# Tuning an antibody Fv against a Pyrobaculum ferredoxin subunit

The target is a Pyrobaculum protein classed among the ferredoxin subunits of nitrite reductase and ring-hydroxylating dioxygenase.

Target sequence: MKIKIRDLPEVAIVPIPELEAFVVRRGGEVYVYRDECPHAFCNFTTAGQLEGDHIVCTCHWCKFDLRTGASLTPELTAEPLRKISYRVEGEYIVFT

Starting Fv, numbered sequentially along each chain: VH: QVQLQESGPGLVKPSETLSLTCTVSGFTGTPYNDHWVRQAPGKGLEWLGVIGSYGRTYYNTPFTSRLTISVDTSKNQFSLKLSSVTAADTAVYYCARSEQGYIDHWGQGTLVTVSS VL: EIVLTQSPDFQSVTPKEKVTITCRASQSVKKFLHWYQQKPDQSPKLLIKHATELESGIPSRFSGSGSGTDFTLTINSLEAEDAATYYCQQDLYLPLTFGQGTKLEIK

Predicted structure:
């Protein structure tokens, strides 16, 4: 499975249902994570929003660093976002 | 409109496994989490655990060694298995669904009696 | 685990009176505190979500207030049909927890 990077909108949470995941394109970079919030099982594709360099789950307002996936609200959860393995080949994101 | 209905045996012998199925009808298109909650006769509500829309589970501490929650998406069902039951497990069992953390859909409940 | 303590456990109340039920959390749950009504032989029903938000279809005589650790459910003019057991529940932390319940009887 592959996704053409230029088809992704800038600074938007885009679902990848086949992988139970989402992708964000920002500033020439892409970030791919599991859709499920580590805190309480809400999904970023329905309850998430982007705030600067952060992705926020609005169910309980857990915040995560978009680039690293690290939790910025450790009092709610210390678990980071779960990364999805991929590689960039030309203008495509390629998943196994 | 989402509807949930519990099904399974109403009588289980001590030391055996309690097994229930919740059948879900209706769908809003919104991702959800499915819960089991029980209520012993004359007592309060006790949360047992949850299964997320992608199959991740979390079980309440007293039940971590005995409880399994699973989903069968092809049948729109999720299930409860509670092993090694005793009389203390006699309760009304509710299946339930949450979409934003609070539980907004409840089944009608089914009484399970643990007795020899 | 978050312990929710309701008060009172039981109250006999007169129709048309104002009724107040409290819920105290063992640590802050912010606004992630919900109220349920359970009539005899029925499933629980959501009344109030996020401490203060009235669920669709619930009569306006029900209201909720509070945040953090101290929460209140208010019934501003009790109806006979409000005889039930009321539970608070938090979902900020796993495991989800319920208060022990408050039973209201009419008289």
């Amino acid at each position: 499975m592959k996704i053409k990077i230029r088809d992704l909108p800038e600074v938007a949470i885009v679902p990848i249902p086949e992988l139970e995941a989402f992708v964000v394109r920002r500033g020439g970079e892409v970030y791919v994570y599991r859709d499920e919030c580590p805190h309480a099982f809400c999904n970023f594709t329905t309850a998430g929003q982007l705030e600067g360099d952060h992705i926020v789950c609005t169910c309980h307002w857990c915040k995560f660093d978009l680039r690293t996936g690290a939790s910025l609200t450790p009092e709610l959860t210390a678990e980071p976002l779960r990364k999805i393995s991929y590689r960039v080949e030309g203008e495509y994101i390629v998943f196994t | 409109q989402v509807q949930l209905q519990e099904s399974g045996p109403g009588l289980v012998k001590p030391s055996e496994t309690l097994s229930l199925t919740c059948t879900v009808s209706g769908f809003t298109g919104t991702p959800y989490n499915d819960h089991w909650v029980r209520q012993a006769p004359g007592k309060g509500l006790e949360w047992l655990g949850v299964i997320g829309s992608y199959g991740r589970t979390y079980y309440n501490t007293p039940f971590t060694s005995r409880l399994t929650i699973s989903v069968d998406t092809s049948k729109n069902q999720f299930s409860l298995k509670l092993s090694s039951v005793t009389a203390a497990d006699t309760a009304v069992y509710y299946c339930a669904r949450s979409e934003q953390g609070y539980i907004d859909h409840w089944g009608q409940g089914t009484l399970v009696t643990v007795s020899s | 685990e978050i312990v929710l303590t309701q008060s009172p456990d039981f109250q006999s109340v007169t129709p048309k009176e104002k009724v107040t039920i409290t819920c105290r959390a063992s640590q802050s749950v912010k606004k992630f505190l919900h109220w349920y009504q359970q009539k005899p032989d029925q499933s629980p029903k959501l009344l109030i979500k996020h401490a203060t938000e009235l669920e669709s279809g619930i009569p306006s005589r029900f209201s909720g207030s509070g945040s953090g650790t101290d929460f209140t459910l208010t019934i501003n003019s009790l109806e006979a049909e409000d005889a039930a057991t009321y539970y608070c529940q938090q979902d900020l932390y796993l495991p989800l927890t319920f208060g022990q319940g408050t039973k209201l009887e009419i008289k």

All structures and outcomes here come from computing and comparing predicted interfaces, and none is a measurement.

## 1. Heavy position 101

Heavy G101, in CDR-H3, has no consistent target contact. What does G to S at position 101 do?

Prediction: The candidate ranks higher than the start and becomes the reference, the design to build on and compare against. Serine only grazes target H60, so the gain may come partly from restraining a flexible loop with little added bulk.

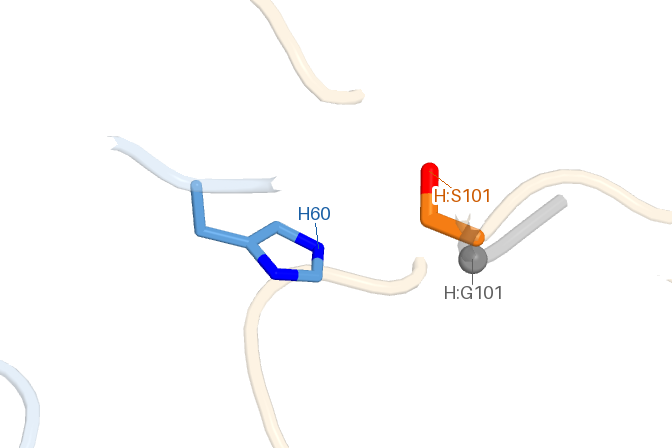
Heavy G to S at position 101 near target H60, with the old residue gray, the new one orange and target residues blue. These views use one predicted model apiece and draw its polar contacts as dashes; only those that persist from model to model count as bonds in the text.

## 2. Light position 30

In CDR-L1, light K30 brushes target L76. Does K to H at position 30 matter?

Prediction: The ranking is about level, and the reference stays. Histidine makes no lasting target contact, suggesting that lysine's glancing touch contributes little.

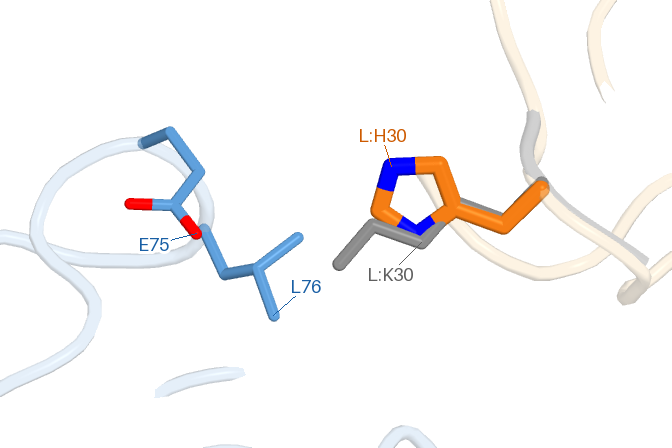
Light K to H at position 30, with target E75 and L76.

## 3. Heavy position 56

Heavy R56, in CDR-H2, lies against target E36 and F41 and forms a salt bridge with E36. What follows from R to G at position 56?

Prediction: Modelled binding is essentially unchanged, and arginine stays. Glycine's backbone hydrogen-bonds to target E36. Heavy N33 and Y54 gain hydrogen bonds to target A40 and R34 respectively, while Y54 loses its bond to target D35 and light L94 leaves target F41. This rearrangement may offset the missing side chain.

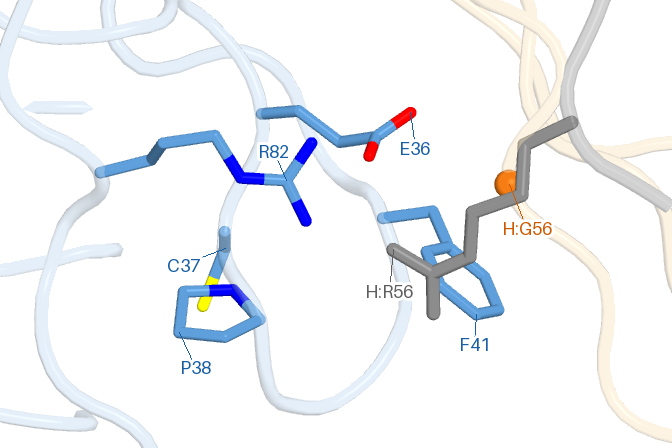
Heavy R to G at position 56, with target E36, C37, P38 and F41.

## 4. Heavy position 56

The reference still has heavy R56 pairing with target E36 and touching F41. How does R to I at position 56 fare?

Prediction: It ranks far lower and is dropped. Isoleucine rests against target E36 but loses the salt bridge and the F41 contact. Its branched, nonpolar bulk probably prevents the adjustment that glycine permits.

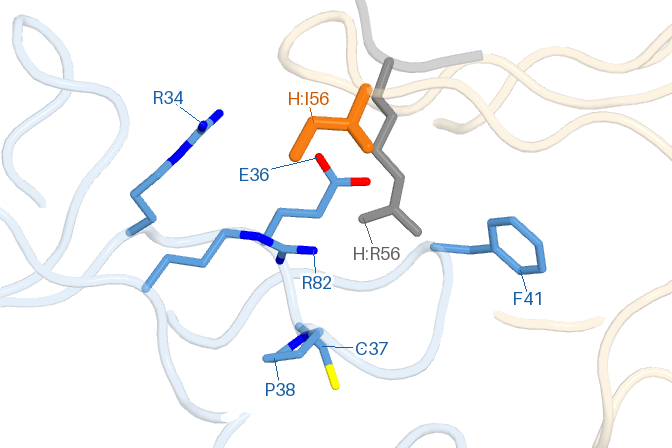
Heavy R to I at position 56, with target R34, E36 and F41.

## 5. Light position 91

Light D91, in CDR-L3, hydrogen-bonds to target H60 through both backbone and side chain. What happens with D to G at position 91?

Prediction: The substitution is predicted to diminish binding sharply, so aspartate remains. Only the backbone bond survives, which suggests that the carboxylate is important for holding the target histidine.

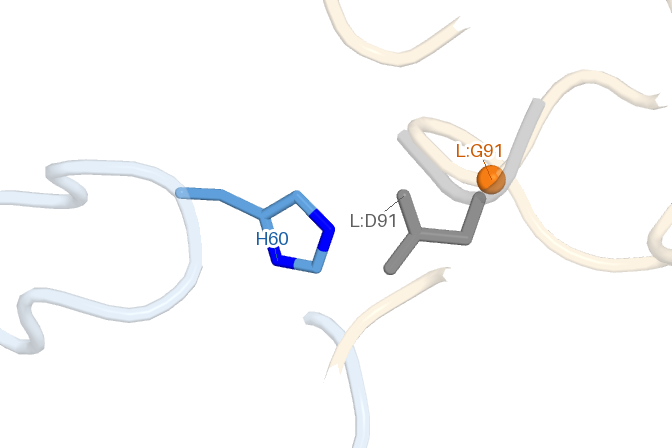
Light D to G at position 91, with target H60.

## 6. Light position 94

Also in CDR-L3, light L94 leans on target F41. What is the effect of L to E at position 94?

Prediction: Glutamate is predicted to boost binding, and this candidate becomes the reference. It still touches target F41. Its carbon stem may serve the ring while its charged tip suits the solvent, but the contacts alone do not explain the gain.

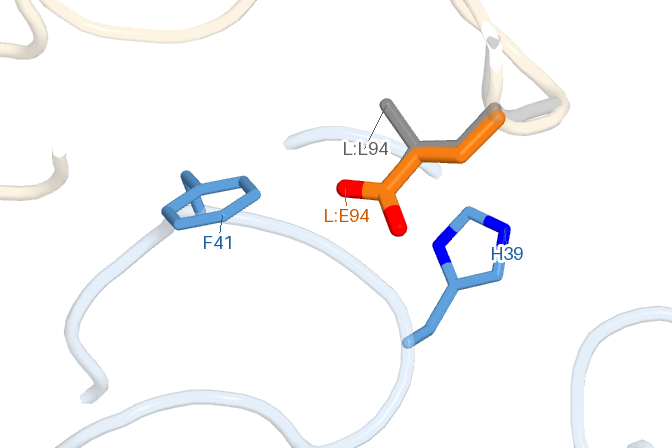
Light L to E at position 94, with target H39 and F41.

## 7. Light position 92

Light L92, in CDR-L3, sits against target H60 and L76, and its backbone hydrogen-bonds to target H39. How does L to F at position 92 compare?

Prediction: The candidate ranks far lower and is set aside. Phenylalanine keeps the backbone bond and target L76 but loses H60, while heavy Y54 parts from target N43. The larger, rigid ring probably fits poorly beside the histidine.

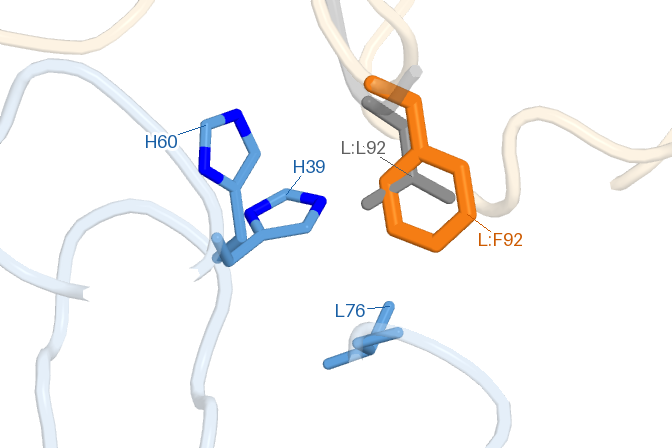
Light L to F at position 92, with target H39, H60 and L76.

## 8. Heavy position 33

In CDR-H1, heavy N33 touches target F41 and hydrogen-bonds to its backbone. What does N to R at position 33 bring?

Prediction: It ranks lower, so asparagine stays. Arginine bonds to the backbone of target A40 instead and contacts F41 and C42. Contacts appear elsewhere, including a salt bridge from heavy R56 to target E79, but light E94 loses target F41 and heavy Y54 loses target N43. The longer side chain seems to disturb the surrounding fit.

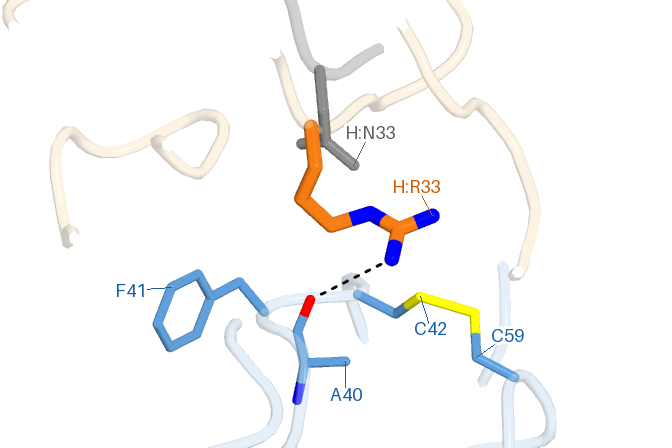
Heavy N to R at position 33, with target A40, F41 and C42.

## 9. Heavy position 54

Heavy Y54, in CDR-H2, lies along target E20, D35 and N43, hydrogen-bonding to D35. What comes of Y to F at position 54?

Prediction: Removing the hydroxyl is predicted to diminish binding, and tyrosine is retained. The ring keeps its neighbors and adds target E36, so the missing hydrogen bond is the likely cost.

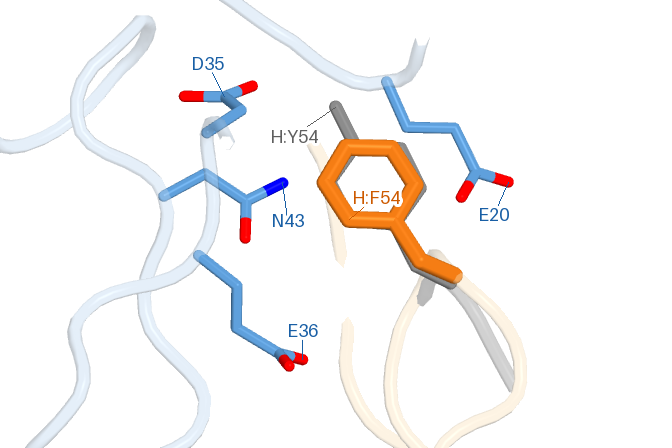
Heavy Y to F at position 54, with target E20, D35, E36 and N43.

## 10. Heavy position 99

Heavy E99, in CDR-H3, has no stable partner on the target. Does E to V at position 99 change anything?

Prediction: This candidate ranks higher and takes over as the reference. Valine meets target T46, heavy R56 gains a hydrogen bond to the backbone of target C37, and heavy P31 replaces heavy S53 and Y54 at target N43. The benefit may lie in removing a long, charged side chain as much as in adding valine.

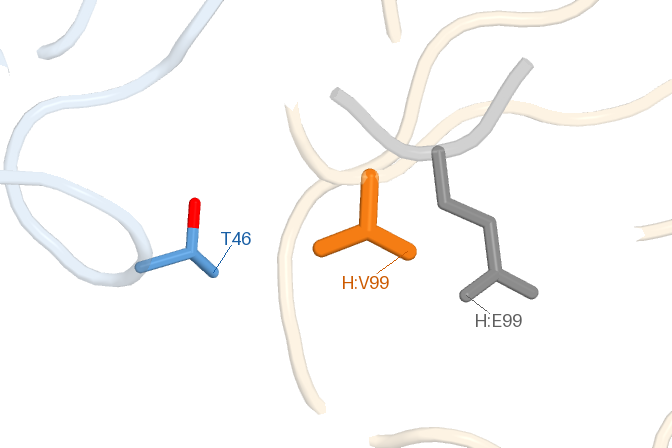
Heavy E to V at position 99, with target T46.

## 11. Light position 92

Light L92 now rests on target H60 and retains its backbone bond to target H39. What about L to N at position 92?

Prediction: Asparagine ranks lower and is not kept. It only skims target H39 and H60. Although similar in size to leucine, the polar amide apparently cannot seat the loop as well.

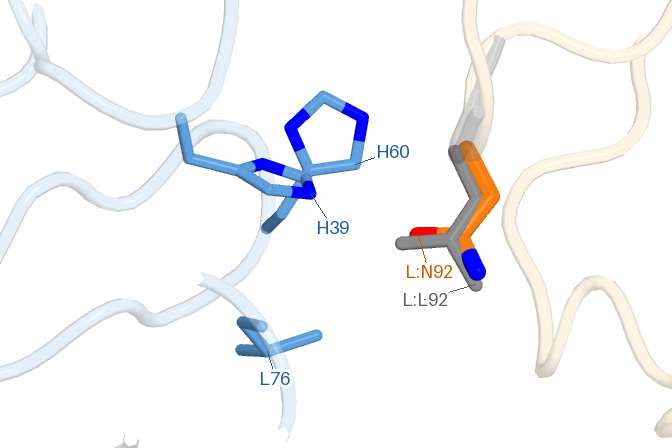
Light L to N at position 92, with target H39, H60 and L76.

## 12. Heavy position 99

Heavy V99 contacts target T46. Where does V to D at position 99 land?

Prediction: It ranks about even with the reference, which keeps valine. Aspartate has no persistent target contact. Heavy S53 and Y54 regain target N43, while heavy R56 loses its bonds to the target backbone. These shifts may balance, and they suggest that neither touching T46 nor removing charge alone explains valine's advantage over glutamate.

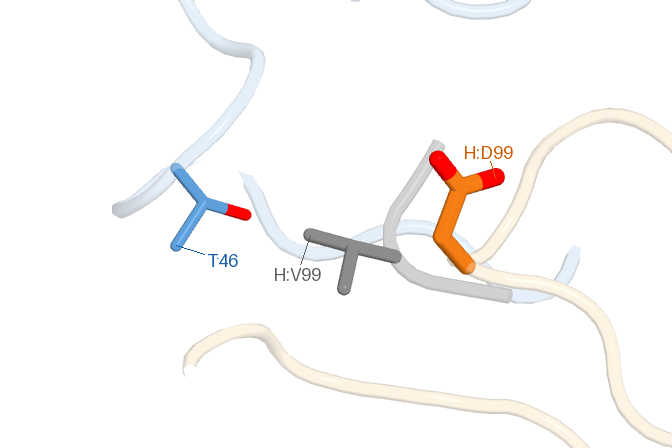
Heavy V to D at position 99, with target T46.

## 13. Heavy position 101

In the current reference, heavy S101 nestles against target C59. What results from S to N at position 101?

Prediction: The change is predicted to diminish binding, so serine stays. Asparagine makes only faint contact with target C42, C59 and H60, and heavy R56 loses its salt bridge to target E36. The site may suit only a small side chain.

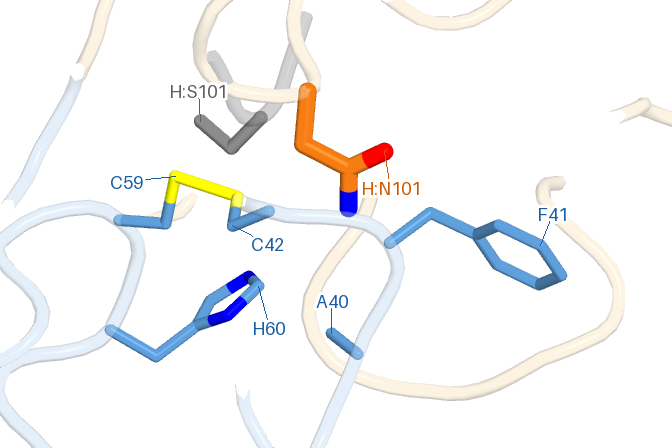
Heavy S to N at position 101, with target C42, C59 and H60.

## 14. Heavy position 100

Heavy Q100, in CDR-H3, lightly touches target F41, C42, T46, A47 and C59. How does Q to R at position 100 perform?

Prediction: Expected binding holds about steady, and glutamine remains. Arginine hydrogen-bonds to target T58, but the cost of ordering and desolvating it may cancel that benefit.

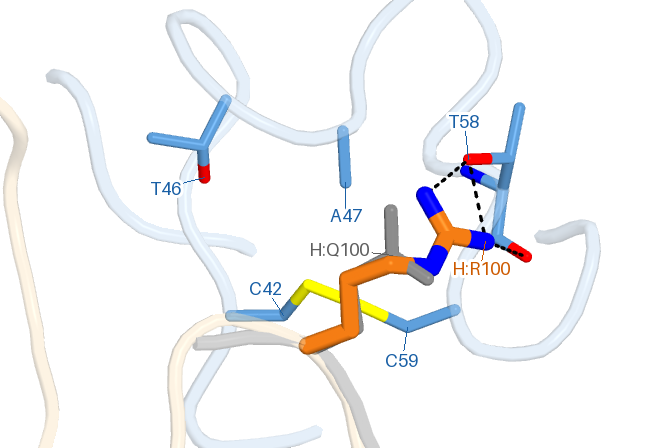
Heavy Q to R at position 100, with target C42, T46, A47, T58 and C59.

## 15. Heavy position 54

Heavy Y54 now covers the acidic target residues E20, D35 and E36, hydrogen-bonding to D35. What does Y to R at position 54 do here?

Prediction: It ranks far lower and is discarded. Arginine covers the same residues, forming a salt bridge with target E20 and a bond to the D35 backbone. However, heavy N33 shifts its hydrogen bond from target F41 to A40. Heavy R56 loses its bonds to the target backbone, pairs with target E79 and approaches the like-charged target R82. Matching charge apparently cannot replace tyrosine's shape and hydroxyl.

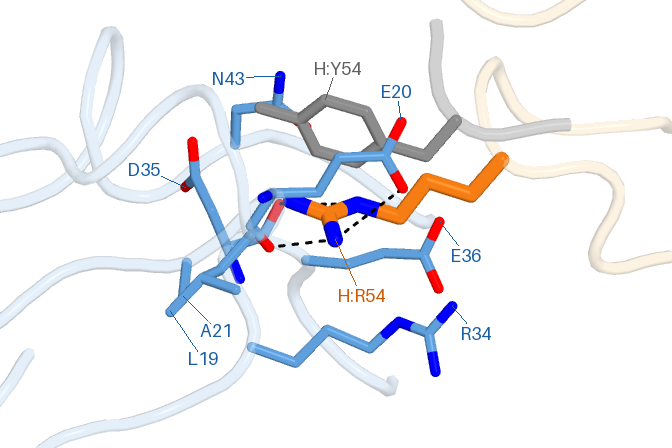
Heavy Y to R at position 54, with target E20, D35 and E36.

## 16. Heavy position 56

Heavy R56 contacts target F41, forms a salt bridge with target E36 and hydrogen-bonds to the target backbone at C37 and A40. What follows from R to Y at position 56?

Prediction: Tyrosine is predicted to diminish binding greatly, and the reference stands. The modelled complex is too uncertain to read contacts from, though a rigid ring plausibly cannot follow arginine's path.

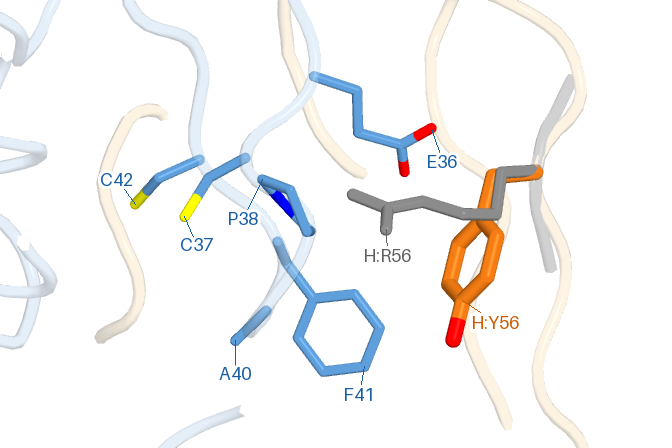
Heavy R to Y at position 56, with target E36, C37, A40 and F41.

## The resulting design

The best design ranks far higher than the start. It carries heavy G to S at position 101, light L to E at position 94 and heavy E to V at position 99.

Final sequence: VH: QVQLQESGPGLVKPSETLSLTCTVSGFTGTPYNDHWVRQAPGKGLEWLGVIGSYGRTYYNTPFTSRLTISVDTSKNQFSLKLSSVTAADTAVYYCARSVQSYIDHWGQGTLVTVSS VL: EIVLTQSPDFQSVTPKEKVTITCRASQSVKKFLHWYQQKPDQSPKLLIKHATELESGIPSRFSGSGSGTDFTLTINSLEAEDAATYYCQQDLYEPLTFGQGTKLEIK

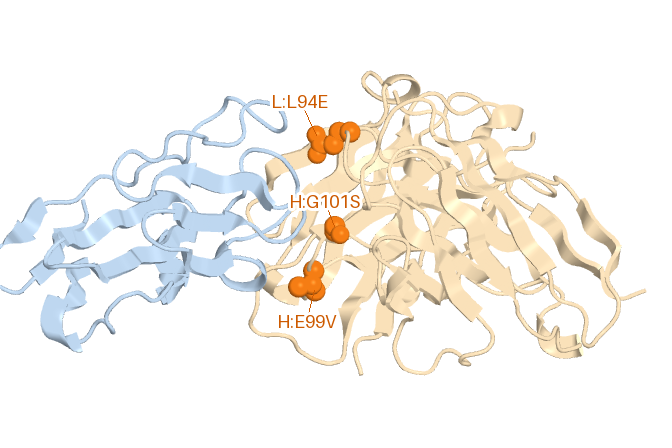
The final complex, with the target pale blue, the binder pale orange and the substituted side chains as orange spheres.

## What this target wants

The predictions favor a binder that surrounds target F41 while holding the acidic patch around D35 and the loop residue H60. In the confidently modelled final interface, heavy N33, V50, R56 and Y58 and light E94 all meet target F41. The acidic patch favors a ring with a hydroxyl at heavy 54. Target H60, flanked by light F32, favors a hydrogen-bonding aspartate at light 91 and an aliphatic leucine at light 92.

The predictions also favor a small serine at heavy 101, glutamate at light 94 and a short side chain at heavy 99, where valine and aspartate rank alike. Heavy 56 accepts flexible arginine or glycine.

They argue against isoleucine or tyrosine at heavy 56, arginine at heavy 33 or 54, phenylalanine at heavy 54 or light 92, asparagine at light 92 or heavy 101, and glycine at light 91. Preserving the fit around existing hydrogen bonds appears to matter more than adding a new contact.